# Reading a nanobody interface, one substitution at a time

The target is an ImmA/IrrE family metallo-endopeptidase from Dermabacteraceae: MECPLPLRTSGRRRRTHHPMTTTSLPDTWTGPTTNQLIDSATDAGLIVCWISPRHPRQAAYAHAGGIIWLRRDLTDAEARSLLAHELGHCYYGDDGPQPPDIEARAWRWAARLLITDGAYAMAERQVGPSVPGLAEHLHVTSEAVAAYQSILRRVA

The starting binder is a nanobody: QVQLVESGGGLVQAGGSLRLSCAASGRTRDINRMGWFRQAPGKERDIVAAIYLFVGSTYYADSVKGRFTISRDNAKNTVYLQMNSLKPEDTAVYYCNAQYLDIEVADQYQSWGQGTQVTVSS

Predicted starting complex, target first:
Amino acid sequence: MECPLPLRTSGRRRRTHHPMTTTSLPDTWTGPTTNQLIDSATDAGLIVCWISPRHPRQAAYAHAGGIIWLRRDLTDAEARSLLAHELGHCYYGDDGPQPPDIEARAWRWAARLLITDGAYAMAERQVGPSVPGLAEHLHVTSEAVAAYQSILRRVA
Amino acid sequence: QVQLVESGGGLVQAGGSLRLSCAASGRTRDINRMGWFRQAPGKERDIVAAIYLFVGSTYYADSVKGRFTISRDNAKNTVYLQMNSLKPEDTAVYYCNAQYLDIEVADQYQSWGQGTQVTVSS
Repeated sequence: MECPLPLRTSGRRRRTHHPMTTTSLPDTWTGPTTNQLIDSATDAGLIVCWISPRHPRQAAYAHAGGIIWLRRDLTDAEARSLLAHELGHCYYGDDGPQPPDIEARAWRWAARLLITDGAYAMAERQVGPSVPGLAEHLHVTSEAVAAYQSILRRVA
Repeated sequence: QVQLVESGGGLVQAGGSLRLSCAASGRTRDINRMGWFRQAPGKERDIVAAIYLFVGSTYYADSVKGRFTISRDNAKNTVYLQMNSLKPEDTAVYYCNAQYLDIEVADQYQSWGQGTQVTVSS
């Protein structure tokens, strides 16, 4: 079963200013917002459910039903990062609890969506390469930053 | 794999317009960003414009802001670059680029088109 990630835009243009490089798409925006991710998931036929703060897991994805669960006590940075992570599981067709390497794959997918090269470069210049500082600056979780850094090592 | 086919290049006088097209085929759901780059002889390949397909955000190099517009047609998997008020400095080979979300396939994090020549005469 193929994940129904949408390519949904209305042709709306939004201008961003960022530094140029010769081989990448530099920009300074922070990637999709939580609401943009929810709208895209919903338009693709996925169900996004907010659940009790007492639930032991912060987020989960059920592939068979196309359901993403998020705890309603998440910060905005947590919600956007975990939602992108569960969309990564949707992309790969992962179902149920996953081993660490499959979790890492989903985080790499999420990091690619959430963190642009330009925003990362600017953040790293301002606060250094430490994961917690970058996570705060980029408005994502530490897992997203760590995954982004692992991608840099892989493609460098 | 995604295959990218550019079209719409050519010779035009300064002040004129051209519209470039880039048709994507294959595994197009994997594409995160599409963009246009250009390369003049003896120079590095520079970004011109980009569009993030998931949310529709766009980017433009300062040298083309207000003159060029990137847009897309999801039904045709095609991205367009409308180039207005062309200048001789815009002369270059223009390349379409698609960058993927999924990088787990070795050596396949982006694809390039073969390029289309744009020549702006004074």

Residues are numbered sequentially along each chain, without an antibody numbering scheme. All structures and outcomes here are computed, not measured.

The site combines target helices, carrying S40, Y91, Y92, W109, R112, L113 and R154, with a loop holding W29 and P32. The nanobody's CDR3 lies against the stretch around R112, while CDR2 reaches toward W29 and S40. Each mutant is compared with the reference, the best design so far.

## Y100F

Q: In CDR3, Y100 hydrogen-bonds through its backbone to target R112. Is Y100F predicted to bind worse than the starting design?

A: No, it is predicted to bind better and becomes the reference. The backbone bond stays, and the pose shifts, bringing binder S57 and T58 against target L25. Losing the hydroxyl may suit a position that prefers a nonpolar ring.

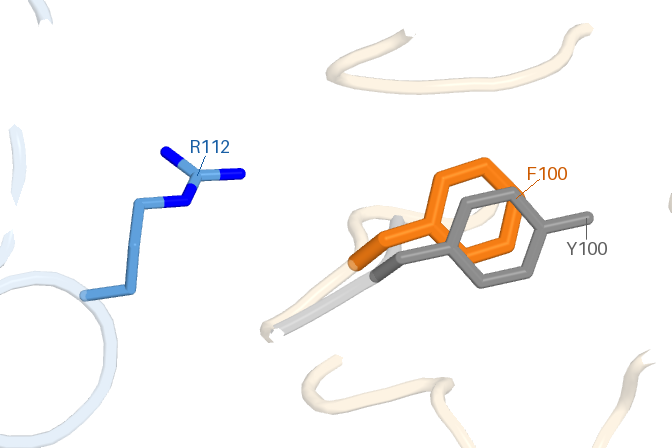
Y100F beside target R112, with the old side chain gray, the new one orange and target residues blue. Only one of the repeated predictions is pictured each time, with dashes for its possible hydrogen bonds; the text goes by what most predictions agree on, which may be fewer bonds.

## L53W

Q: L53 in CDR2 only grazes target L7. Does L53W affect predicted binding?

A: It seems to: binding weakens. The tryptophan finds no steady partner, and the binder moves, losing the S57 and T58 contacts with target L25. The larger ring may be hard to accommodate.

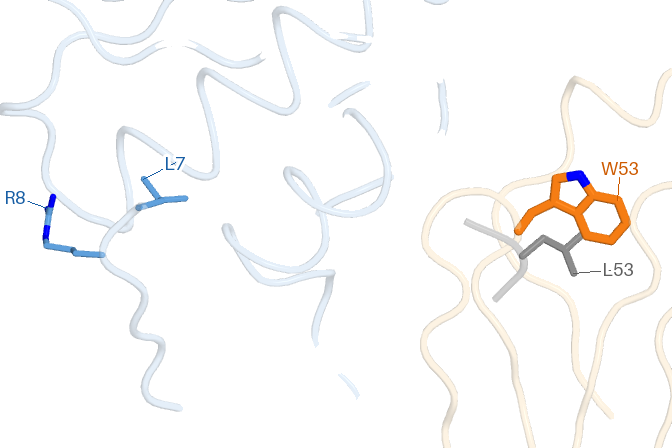
L53W with target L7 and R8.

## F100D

Q: F100 holds the backbone bond to target R112. Can F100D be regarded as beneficial in the model?

A: No, it is strongly detrimental, leaving no reliable pose. An acid near arginine sounds attractive, but the existing bond uses the backbone, and the ring may be needed to support CDR3.

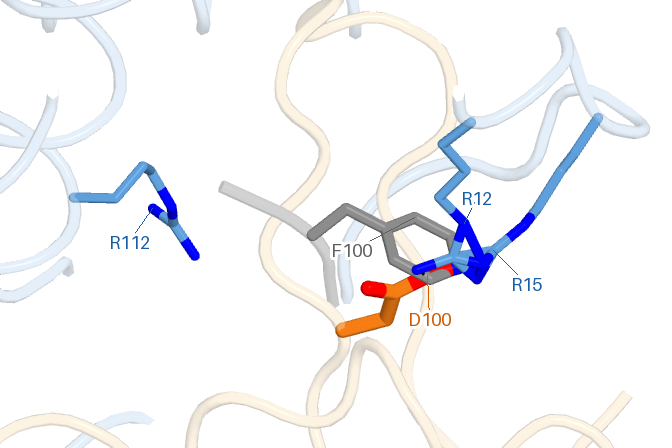
F100D with target R12, R15 and R112.

## F54L

Q: F54 in CDR2 rests against target L5, L37, S40, L87 and L113, with a backbone bond to S40. Is F54L predicted to be harmful or helpful?

A: Neither, apparently. In a shifted pose, leucine keeps the S40 bond and L113 packing, while binder R33 gains contacts with target W29 and R112. These may offset the lost packing.

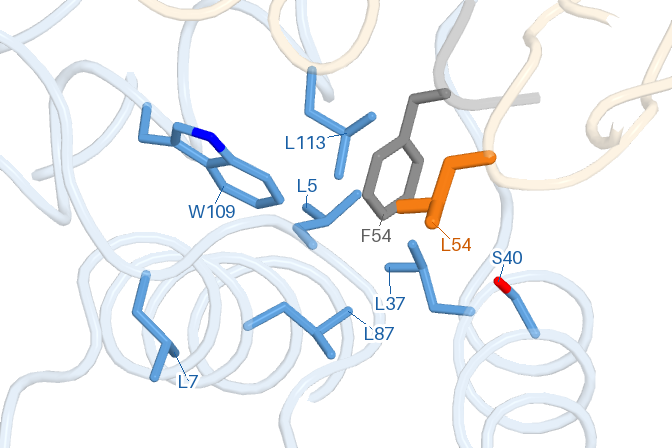
F54L with target L5, L7, L37, S40, L87, W109 and L113.

## R29F

Q: R29 in CDR1 brushes target Y91. Would you expect R29F to help?

A: No, predicted engagement is about the same. The pose shifts, but phenylalanine only skims target L7, R8 and Y91, suggesting a peripheral position.

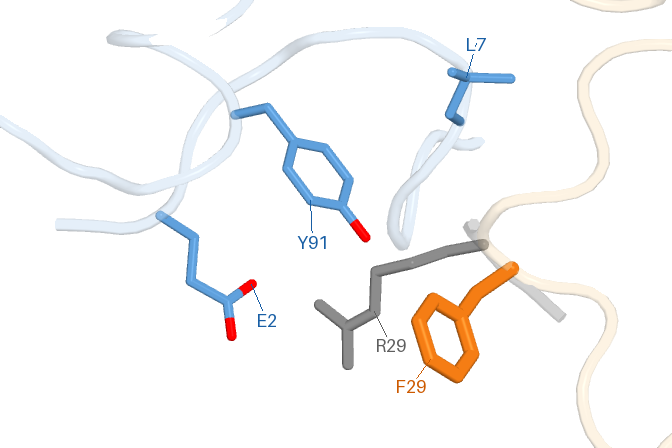
R29F with target E2, L7 and Y91.

## G56N

Q: G56 in CDR2 has no stable target contact. Is G56N predicted to bind worse than the reference?

A: No, it is predicted to bind better, making Y100F+G56N the reference. Asparagine only lightly touches target T22 and T23, which hardly explains the gain. It might steady the CDR2 turn.

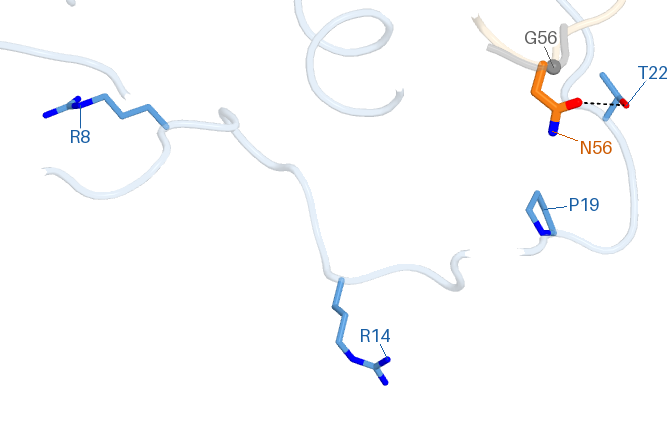
G56N with target R8, R14, P19 and T22.

## N32Q

Q: N32 in CDR1 lightly touches target R112 and L113. Does N32Q affect predicted binding?

A: It seems to: binding weakens. Glutamine grazes the same residues, but the binder shifts, trading a salt bridge between its K65 and target D27 for one between its R29 and target E2. Space for a longer side chain may be limited.

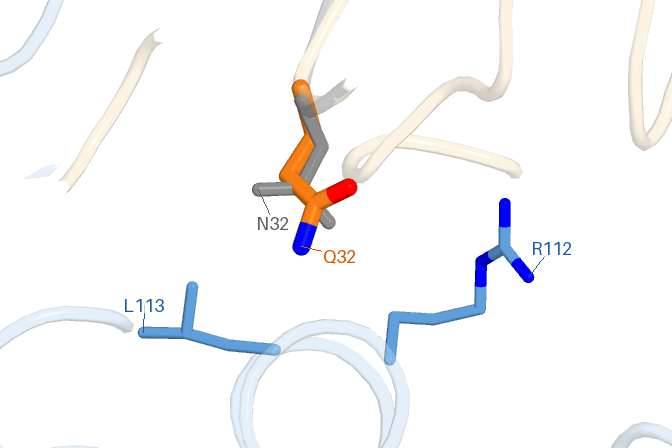
N32Q with target R112 and L113, the old binder laid onto the new pose.

## Y109H

Q: Y109 in CDR3 packs against target R112 and V155, and its backbone bonds to R112. Can Y109H be regarded as beneficial in the model?

A: No, it is detrimental. Histidine keeps the bond and the V155 contact but stops packing against R112, and binder Q99 loses its hydrogen bond to target D117. Tyrosine's larger ring probably covers the arginine better.

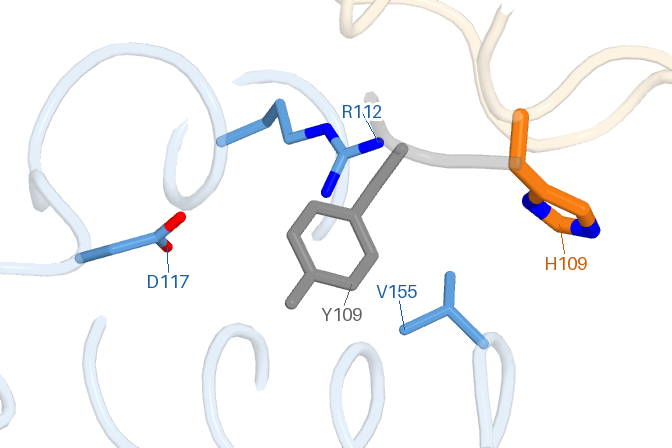
Y109H with target R112, D117 and V155.

## N32Y

Q: The reference still has N32 at the edge of target R112 and L113. Is N32Y predicted to be harmful or helpful?

A: Very harmful, apparently, with no dependable pose emerging. Together with the glutamine result, this suggests a tight space where more bulk does more damage.

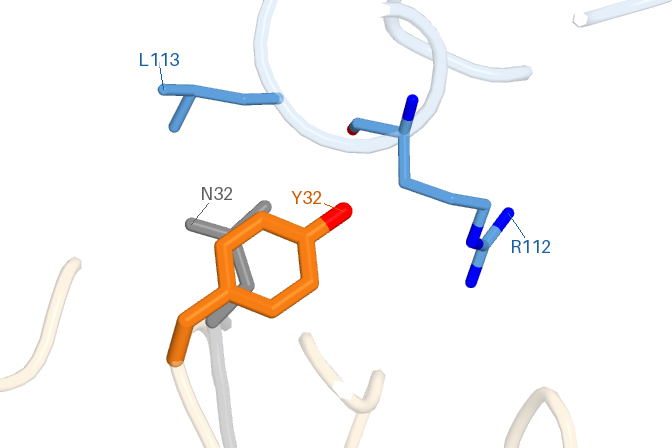
N32Y with target R112 and L113, the mutant laid onto the earlier design's pose.

## D102T

Q: D102 in CDR3 packs against and hydrogen-bonds to target Y91 and Y92. Would you expect D102T to help?

A: No, it should hinder engagement. Threonine keeps the packing but neither bond, and the shifted pose breaks binder E104's salt bridges to target R108 and R154. A carboxylate is likely the better partner for these tyrosines.

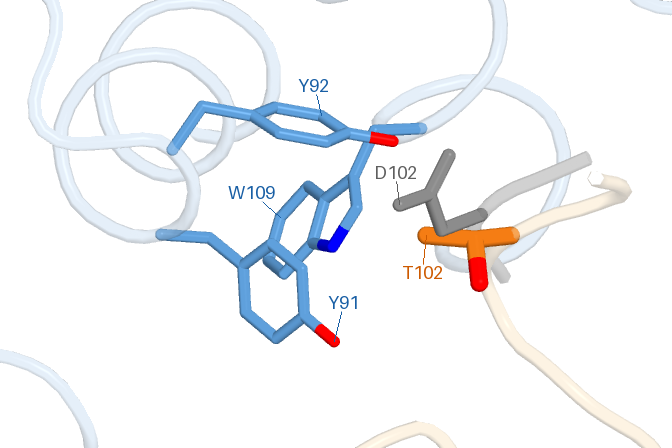
D102T with target Y91, Y92 and W109.

## E104Y

Q: E104 in CDR3 touches target Y92 and R105 and forms salt bridges with R108 and R154. Is E104Y predicted to bind worse than the reference?

A: No, the prediction is about equivalent. The pose changes, and tyrosine lies against R108 and R154, with a backbone bond to the latter. Aromatic packing on arginine may compensate for the lost charge pairing.

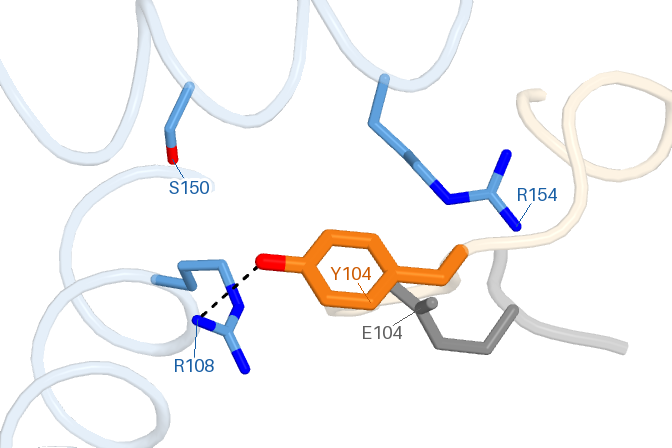
E104Y with target R108, S150 and R154, the old binder laid onto the new pose.

## Q110R

Q: Q110 in CDR3 makes no lasting target contact. Does Q110R affect predicted binding?

A: It seems to: binding weakens sharply. Arginine forms a salt bridge with target D117, but binder Q99 loses its bond to D117 and binder Y109 its backbone bond to target R112. The new pair appears to disrupt a more valuable network.

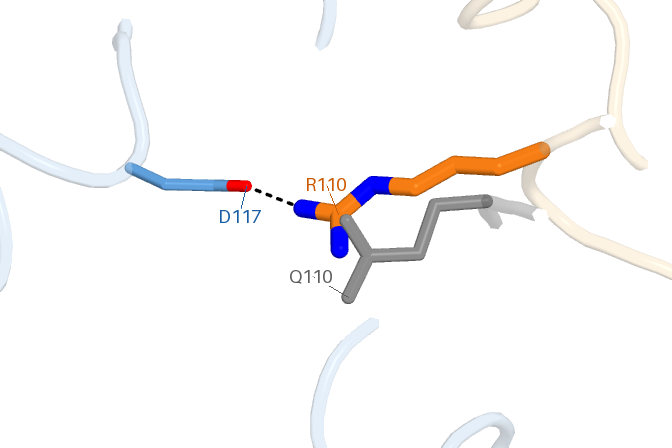
Q110R with target D117.

## I103A

Q: I103 in CDR3 sits against target I151. Can I103A be regarded as beneficial in the model?

A: No, it is detrimental. Alanine scarcely reaches I151 or R154, and the binder resettles against target W29. The methyl group is probably too small to maintain the hydrophobic contact.

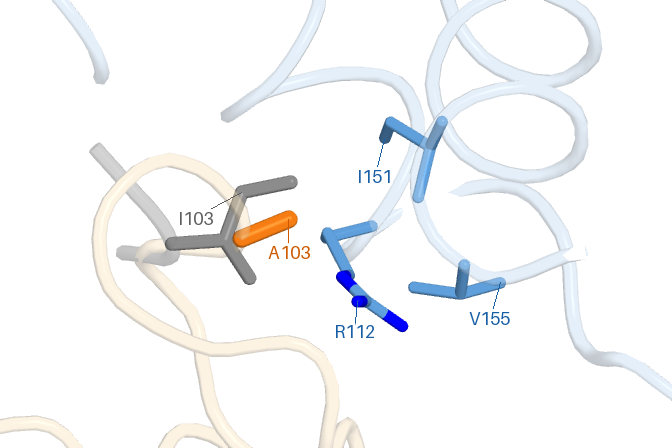
I103A with target R112, I151 and V155.

## F100E

Q: F100 still bonds to target R112 through its backbone. Is F100E predicted to be harmful or helpful?

A: Very harmful, apparently. The bond survives, but the pose moves and binder Y52 and S57 leave target L25. As with aspartate, a charge seems a poor replacement for the ring.

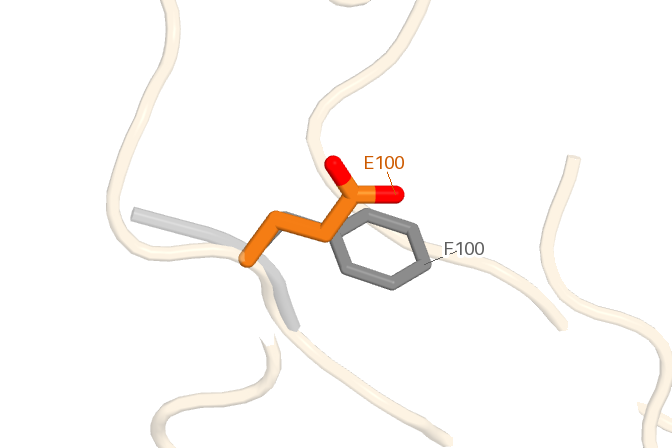
F100E, the old binder laid onto the new pose, with no target residue close enough to draw.

## L101I

Q: L101 in CDR3 nestles against target W109, R112 and L113. Would you expect L101I to help?

A: Yes, it should help greatly, and it joins the reference. Isoleucine keeps those contacts and adds target Y91. As the pose shifts, binder N32 and R33 bond to the backbone of target R112, R33 meets target W29, and some CDR2 packing is lost. Branching nearer the backbone may fit this aromatic patch better.

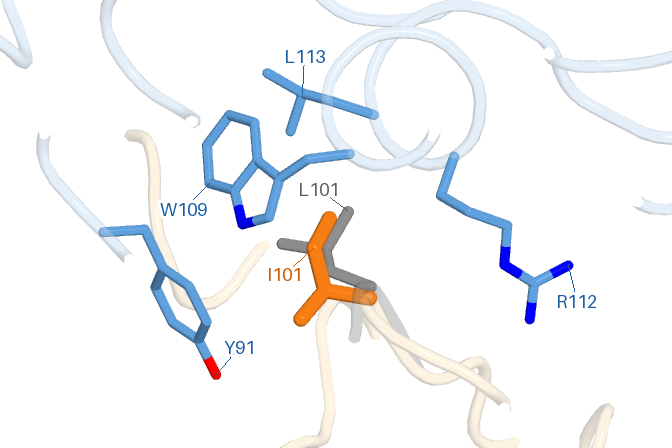
L101I with target Y91, W109, R112 and L113.

## The resulting design

The best design is Y100F+G56N+L101I: QVQLVESGGGLVQAGGSLRLSCAASGRTRDINRMGWFRQAPGKERDIVAAIYLFVNSTYYADSVKGRFTISRDNAKNTVYLQMNSLKPEDTAVYYCNAQFIDIEVADQYQSWGQGTQVTVSS

It is predicted to bind far better than the start, with a confidently modelled interface.

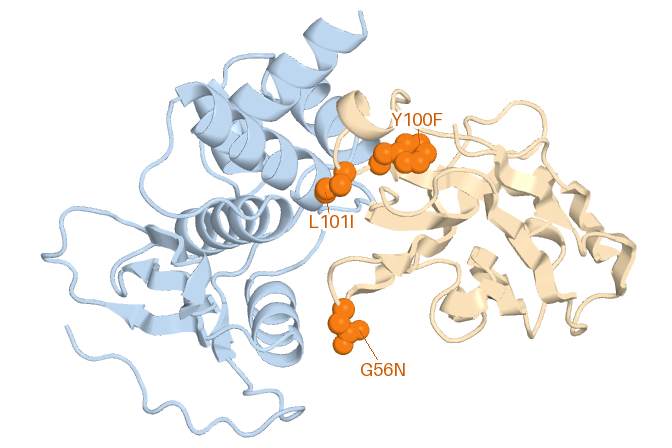
The final complex, with the target pale blue, the binder pale orange and side chains that differ from the start as orange spheres.

## What this target wants

The predictions favor an interface centered on target R112, which receives hydrogen bonds from binder N32, R33, Q99, F100 and Y109. In CDR3, they favor phenylalanine at 100, isoleucine at 101 against the target's Y91/W109/L113 patch, aspartate at 102 for target Y92, a substantial hydrophobic side chain at 103 and tyrosine at 109.

Binder R33, I47, A50, Y52 and Y59 gather around target W29, though most of these positions go untested. Asparagine is preferred to glycine at binder position 56, while 29, 54 and 104 tolerate the substitutions tried.

The predictions argue against acids at binder position 100, added bulk at 32, tryptophan at 53 and arginine at 110, where a new salt bridge comes at the expense of existing hydrogen bonds.